The target was an archaeal HTH dtxR-type domain-containing protein.

Target sequence: MRKAKDYLLTIYTLQRKYKVARVRDVANYLGLTKAAVTITVKGLVRRGLVKHERYSYIELTPQGESLAVPLYTSAQRLAAIFRELGMSSAIARSTAEYIVVSAPGNVLSQFLTALEAFKKGG

Starting nanobody (VHH), numbered sequentially: QVQLQESGGGLVQAGGSLRLSCAVSGITFSDAIMYWYRQAPGKQRELVAIISTTGSTNYADSAKGRFTISRDNTKNTVYLQMDNLKPEDTAVYYCNALNVNDDYWGQGTQVTVSS

Backbone model:
Amino acid sequence: MRKAKDYLLTIYTLQRKYKVARVRDVANYLGLTKAAVTITVKGLVRRGLVKHERYSYIELTPQGESLAVPLYTSAQRLAAIFRELGMSSAIARSTAEYIVVSAPGNVLSQFLTALEAFKKGG
Amino acid sequence: QVQLQESGGGLVQAGGSLRLSCAVSGITFSDAIMYWYRQAPGKQRELVAIISTTGSTNYADSAKGRFTISRDNTKNTVYLQMDNLKPEDTAVYYCNALNVNDDYWGQGTQVTVSS
């Protein structure tokens, strides 16, 4: 589900940047309320994708990481291409993340392959 | 087209064992996290077991020590070995696959444990 991918990608990104991901940080990153984030995080806990105890950080489980890492890697690749095409770093990153969490994986993989081939030919 | 097809359910006496299978097609099985859920009549669907893409497992408290999830990536199949079954294990058991694209559900297989 797109919502789960968005959260997993965000949690992993925050952990790589700041070592920890708090509900407040996820809410700020996604432009959501803390209440909405808390509800979704509880769903991710029930699915075994994150751990989150009251007043603590959000932690990815091994299962959550197995989904988050490919999303992060694809977003980094796509953002790099967008920067080479002339997009600002902020817009490249946000656009890449949106595409990565929204697109089916087969569509995303074909899209990245086509963009990389076009870049080589041009 | 993605298909998840559970099998191995049935009627068993308390204390007995069953092995559920879920054959998966239409996705790259090795990239999917596999879950078993169950739903008893009048209750919400609940998680039973998880197996990650790398083989790490996690179990609901009600399943620990009695149930074992495993996967065979060469057969695109996830299994649930259920031992020492109890009447409260009676439910429809659902296979669920989650990858970066979406999550996918099987139709379920009935498990009935008689006393």

All structures and outcomes described here were predicted by computation, and none has been tested in an experiment.

## Step 1: I33L and S52T

Substituting I33L in the binder's CDR1 and S52T in its CDR2 decreased predicted affinity. I33 had rested against the target's helical residues Q63 and L67, while S52 also touched Q63. The variant could not be placed on the target with confidence, so its contacts were unknown. Either the shifted branch of leucine or the extra methyl of threonine may have spoiled the fit. The starting sequence remained the working design.

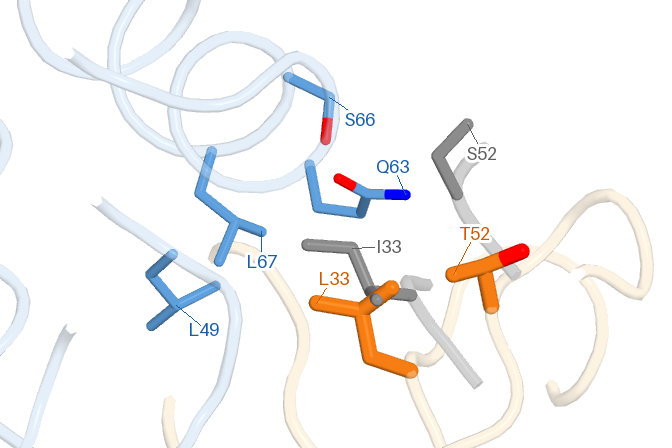
I33L and S52T near target L49, Q63, S66 and L67, with old side chains in gray, new ones in orange and target residues in blue. These views use one predicted model apiece and draw its polar contacts as dashes; the description keeps to bonds found in a majority of the models.

## Step 2: Y35Q and D102Y

With Y35Q in CDR1 and D102Y in CDR3, predicted affinity increased sharply. Y35 had packed against target R47 and hydrogen-bonded to its backbone. Q35 kept the backbone bond and traded the packing for a bond to the arginine side chain. Position 102 only grazed target M1, before and after.

Elsewhere, binder S56 gained hydrogen bonds to target Q63, and binder V100 exchanged a backbone bond to target K5 for packing against it. This step alone could not divide the credit, and both substitutions entered the working design.

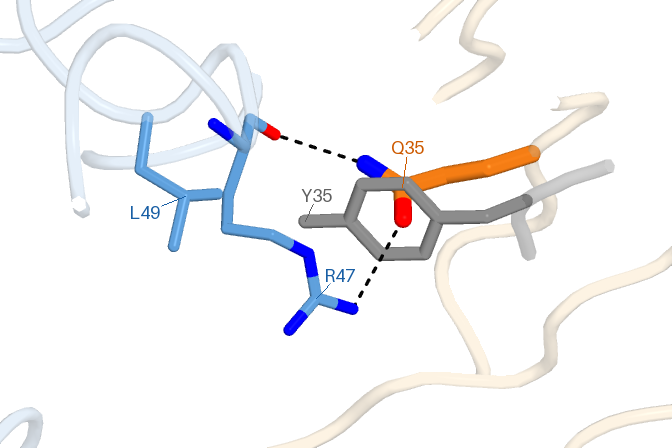
Y35Q beside target R47 and L49.

## Step 3: V100D and N101D

The CDR3 pair V100D and N101D was expected to reduce affinity greatly. V100 had packed against target K5, L67 and L71, and N101 had touched target G105 and bonded to its backbone. No reliable binding pose emerged for the variant. A carboxylate is costly to bury against leucines, which made V100D a plausible cause, though it was not tested alone.

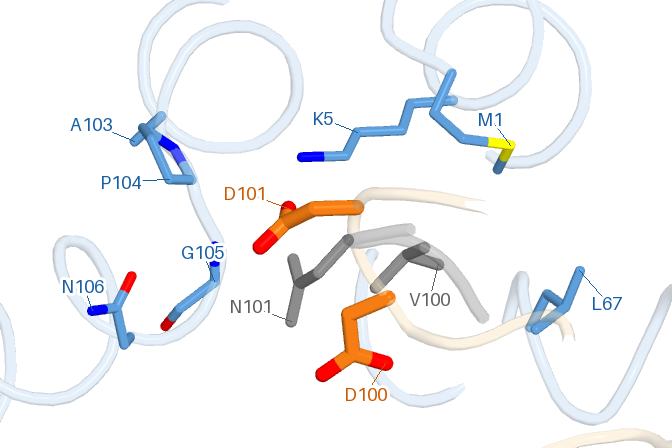
V100D and N101D laid onto the earlier pose, near target K5, L67, P104 and G105.

## Step 4: Q35Y

Restoring tyrosine with Q35Y lowered predicted affinity. The ring again packed on target R47 and bonded to its backbone, but glutamine's bond to the side chain disappeared, as did the bonds from binder S56 to target Q63. Glutamine therefore contributed in this sequence context, perhaps through those polar contacts, and it stayed in the working design.

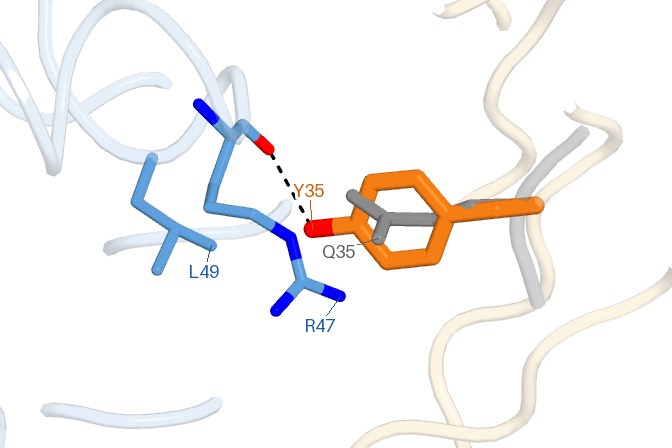
Q35Y next to target R47 and L49.

## Step 5: I33V and T57D

Predicted affinity rose when I33V in CDR1 was combined with T57D in CDR2. The shorter valine kept its hydrophobic contact with target L67 but no longer reached Q63. Position 57 lay at the fringe of target Q63 as either residue. Binder T53 came to pack on target S66, while binder S56 lost its side-chain bond to Q63. These small shifts offered no clear explanation for the gain. Both substitutions were carried forward.

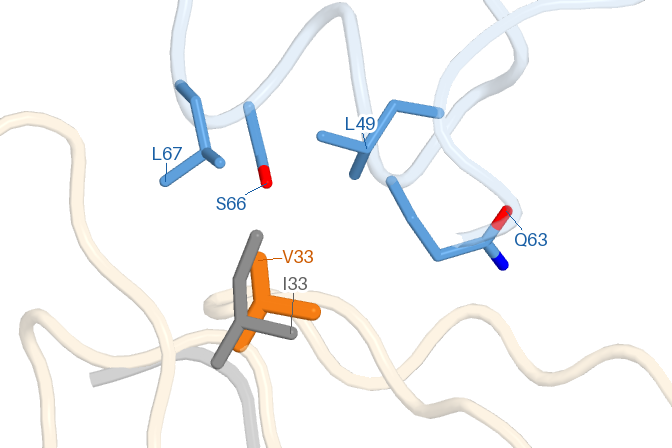
I33V with target L49, Q63, S66 and L67.

## Step 6: D57T

Reversing one of those changes with D57T was expected to reduce affinity. Both side chains only brushed target Q63, and no other contacts changed. Aspartate was thus useful in its own right and was retained. Its charge might have complemented a target rich in lysine and arginine, but no direct contact showed this.

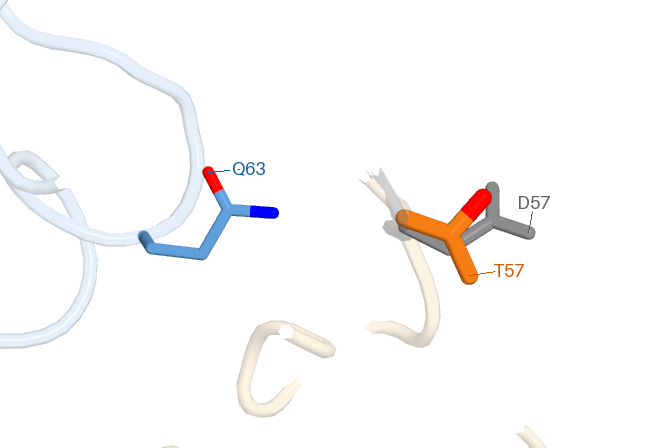
D57T near target Q63.

## Step 7: N101F

N101F in CDR3 caused a large decrease in predicted affinity. In the working design, N101 now hydrogen-bonded to target K5. Phenylalanine could not make that bond and lay against target P104 and G105 instead. Binder T53 gained a bond to target S66, and binder S56 touched target P62, without making up the loss. The result suggested that a polar partner for K5 mattered more here than added hydrophobic surface.

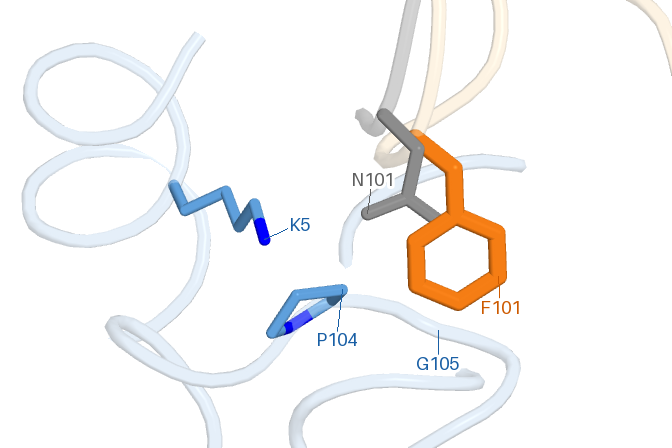
N101F among target K5, P104 and G105.

## Step 8: Q35E and T53Y

Together, Q35E in CDR1 and T53Y in CDR2 decreased predicted affinity. Glutamate formed a salt bridge with target R47 but lost the bond to its backbone, consistent with a carboxylate having no hydrogen to donate. Y53 packed on target S66, as threonine had. The lost backbone bond or the extra bulk at 53 could have been responsible.

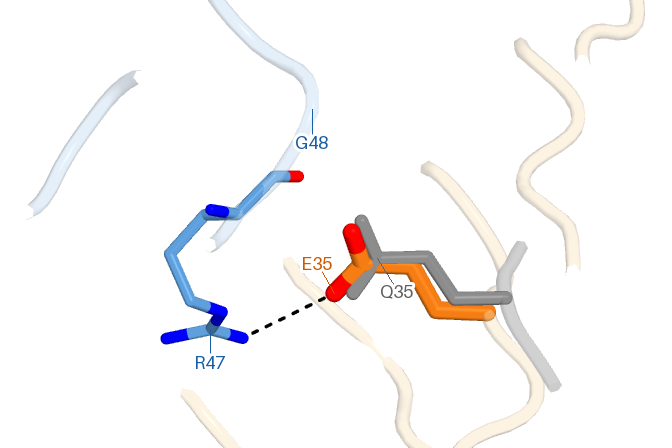
Q35E beside target R47 and G48.

## Step 9: I50R

The CDR2 substitution I50R was expected to reduce affinity severely. Isoleucine had nestled against target G48, in a loop, and Q63, in a helix. With arginine, the complex had no dependable pose. A long, positive side chain was probably hard to accommodate there, especially with target R46 and R47 nearby.

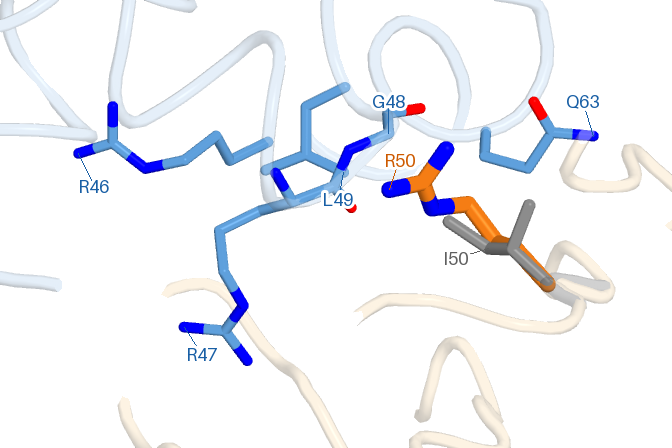
I50R laid onto the earlier pose, near target R46, R47, G48 and Q63.

## Step 10: D57S and L98Y

Predicted affinity fell with D57S in CDR2 and L98Y in CDR3. Like aspartate, S57 made only glancing contact with target Q63. L98 had packed against target M1, R47, L49 and L67, and tyrosine kept all of these except M1. Binder Q35 also lost its bond to the R47 side chain. The larger ring may have disturbed this area, but removing D57 had already proved costly in step 6, so L98Y could not be singled out.

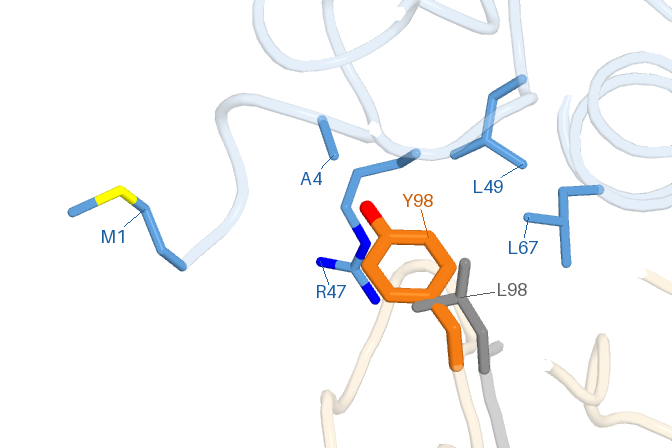
L98Y surrounded by target M1, R47, L49 and L67.

## Step 11: S56G and N96D

Pairing S56G in CDR2 with N96D in CDR3 greatly decreased predicted affinity. Glycine preserved the backbone bond to target Q63, and D96 turned asparagine's hydrogen bond with target R47 into a salt bridge. Binder T53 also gained a bond to target S66.

The contacts did not account for the drop. Glycine may have loosened CDR2, or D96 may have been repelled by binder D103, which already paired with R47 in the starting design.

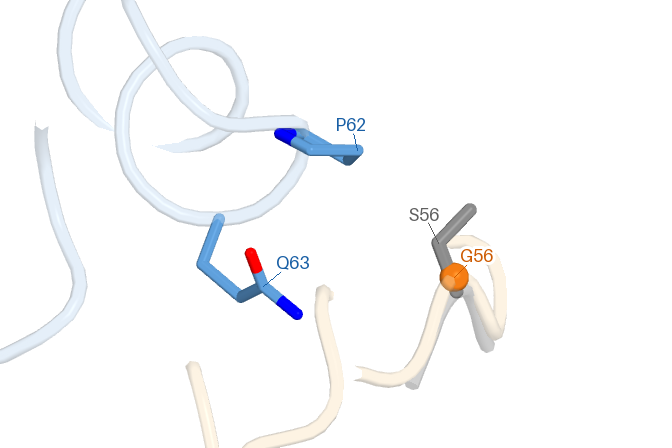
S56G near target P62 and Q63.

## Step 12: S52D and N99R

S52D in CDR2 and N99R in CDR3 were together expected to reduce affinity substantially. S52 had sat against target Q63, whereas N99 had only skimmed target M1 and L67. The variant's placement was too uncertain to reveal new contacts. Each substitution added size and charge, and either might have disrupted the interface.

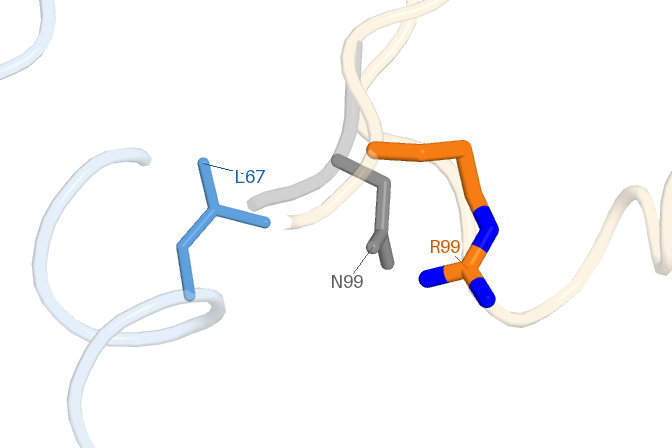
N99R laid onto the earlier pose, near target L67.

## Step 13: S52Y

On its own, S52Y sent predicted affinity steeply down. The small serine had fitted against target Q63, and with tyrosine no trustworthy pose was found. This implied that there was little room between CDR2 and the target helix, in keeping with the losses when threonine or aspartate occupied position 52 in paired substitutions.

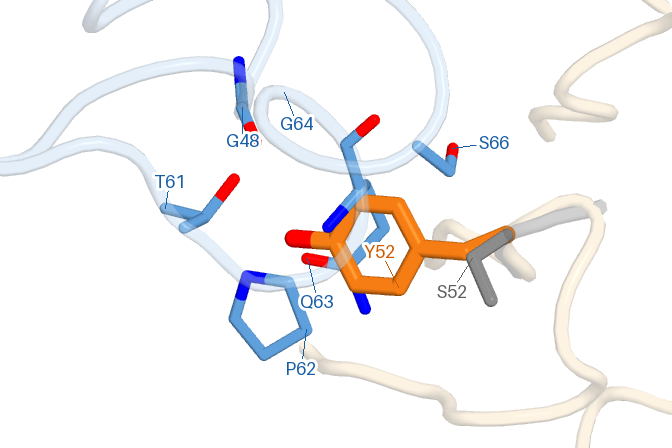
S52Y laid onto the earlier pose, near target P62, Q63, G64 and S66.

## Step 14: S52I and N101Y

A large decrease in predicted affinity followed S52I in CDR2 and N101Y in CDR3. I52 still touched target Q63, but binder T53 lost contact with target S66, and binder S56 lost its backbone bond to Q63, as though the loop had been nudged away. Y101 packed on target G105 and gave up the bond to K5, much as phenylalanine had. Binder Q35 also lost its bond to the side chain of target R47. Both substitutions may have contributed.

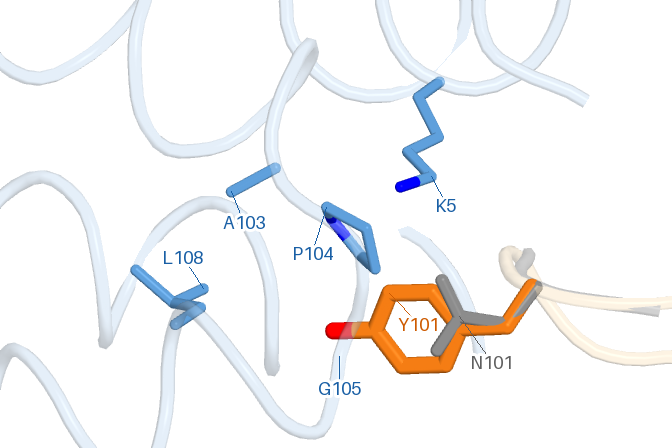
N101Y with target K5, A103, P104 and G105.

## Step 15: N58F

N58F in CDR2 was expected to reduce affinity considerably. Asparagine had made only marginal contact with target Q63, yet the phenylalanine variant could not be positioned reliably. So slight an original contact did not explain the size of the effect.

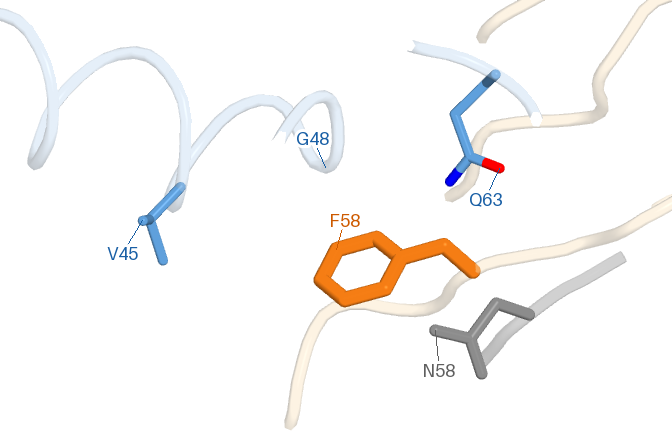
N58F with target V45, G48 and Q63.

## Step 16: Q35Y and N58Y

Combining Q35Y with N58Y left predicted affinity about the same. Y35 kept the bond to the backbone of target R47 and replaced the side-chain bond with packing. Y58 remained at the edge of target Q63, while binder S56 lost its backbone bond to Q63 and touched P62. Tyrosine's tolerance at 58 hinted that size alone had not been phenylalanine's problem, though position 35 differed too. The working design was unchanged.

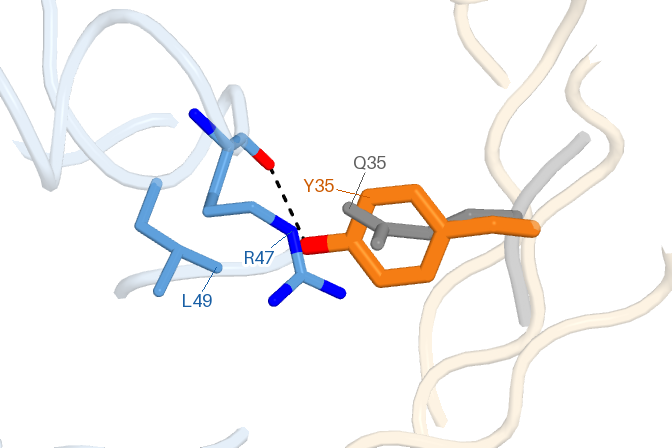
Q35Y alongside target R47 and L49.

## Step 17: Q35Y

Tried alone on the working design, Q35Y increased predicted affinity. Tyrosine again bonded to the backbone of target R47 and packed against that residue, while binder L98 lost contact with target L67.

The same substitution had been unfavorable in step 4, before V33 and D57 were present. This time binder S56 kept its backbone bond to target Q63, which was lost in steps 4 and 16. That may have allowed the aromatic packing to pay off. Y35 joined the working design.

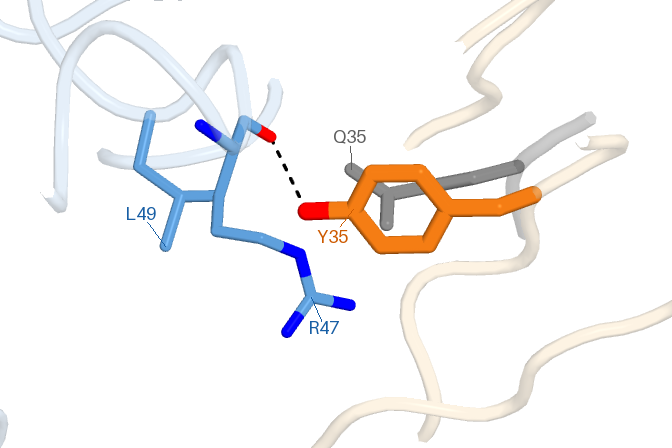
Q35Y against target R47, with L49 nearby.

## Step 18: N58Y and N101D

Predicted affinity was essentially unchanged by N58Y in CDR2 with N101D in CDR3. Y58 again only grazed target Q63. D101 converted the hydrogen bond with target K5 into a salt bridge, touched P104 and bonded to the backbone of G105. Binder V33 gained contact with target Q63 and binder T53 bonded to S66, but binder I50 left G48 and binder S56 lost its backbone bond to Q63.

Gains and losses may have cancelled, and neither substitution was kept. The tolerance of D101 here pointed to V100D as the likelier problem in step 3.

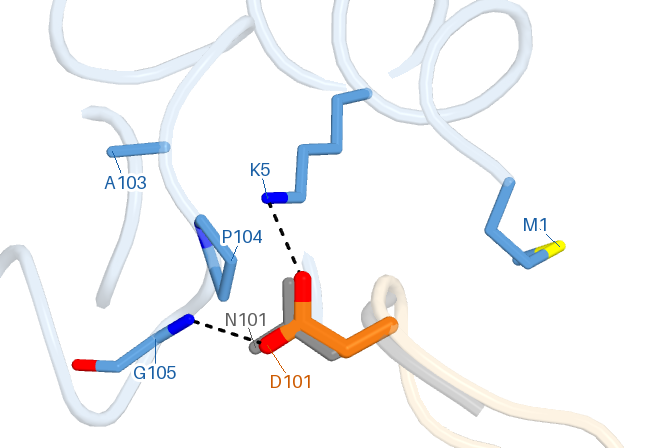
N101D near target K5, P104 and G105.

## Step 19: Y35V and I50H

Y35V in CDR1 with I50H in CDR2 was expected to reduce affinity markedly. Y35 had packed and hydrogen-bonded at target R47, and I50 had covered target G48 and Q63. The variant yielded no credible pose. Valine could not supply tyrosine's reach or hydroxyl, and histidine put a polar ring in place of an aliphatic contact, so either could have been damaging.

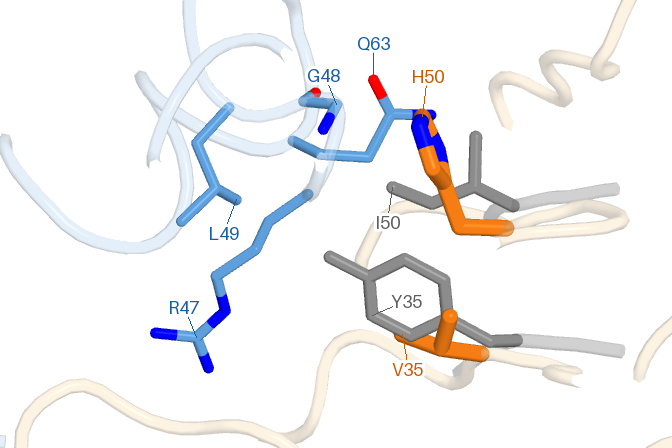
I50H and Y35V near target R47, G48, L49 and Q63.

## The resulting design

The working design from step 17 was the best overall. It differed from the start by I33V, T57D and D102Y, with a confidently modelled interface and much higher predicted affinity.

Final sequence: QVQLQESGGGLVQAGGSLRLSCAVSGITFSDAVMYWYRQAPGKQRELVAIISTTGSDNYADSAKGRFTISRDNTKNTVYLQMDNLKPEDTAVYYCNALNVNYDYWGQGTQVTVSS

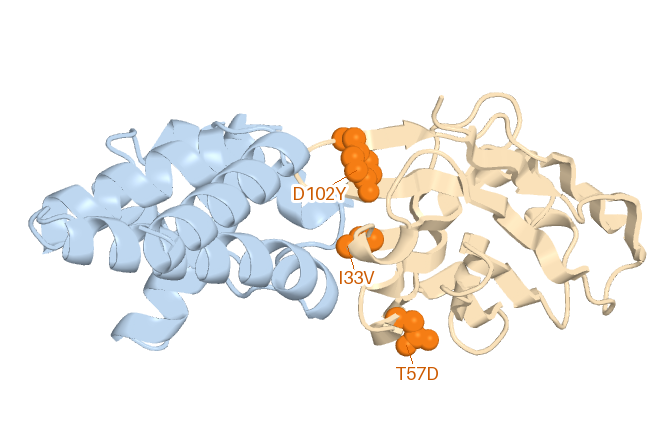
The final complex, with the target in pale blue, the binder in pale orange and side chains that differ from the start as orange spheres.

## What the predictions favored

Target R47 was the hub of the modelled interface, held by hydrogen bonds from binder Y35, framework Y37 and N96, and by a salt bridge from D103. Position 35 favored a side chain able to bond to the R47 backbone, either tyrosine or glutamine depending on context. Variants that added another acid here, at 35 or 96, fared worse, although each carried a second substitution.

Aliphatic side chains covered the neighboring target surface: binder V33 on L67, I50 on G48 and Q63, L98 on R47 and L49, and V100 on K5 and L71. Along the helix bearing target Q63 and S66, the predictions favored a small serine at binder position 52, with backbone bonds from T53 and S56. Target K5 called for a polar partner at binder position 101, where asparagine served and aspartate appeared acceptable. At the rim, D57 was favored despite minimal contact, while Y102 was retained without its own contribution being established.

The predictions argued against charge at binder position 50 and probably 100, bulk at 52, phenylalanine at 58, and aromatic rings at 101 that abandoned target K5.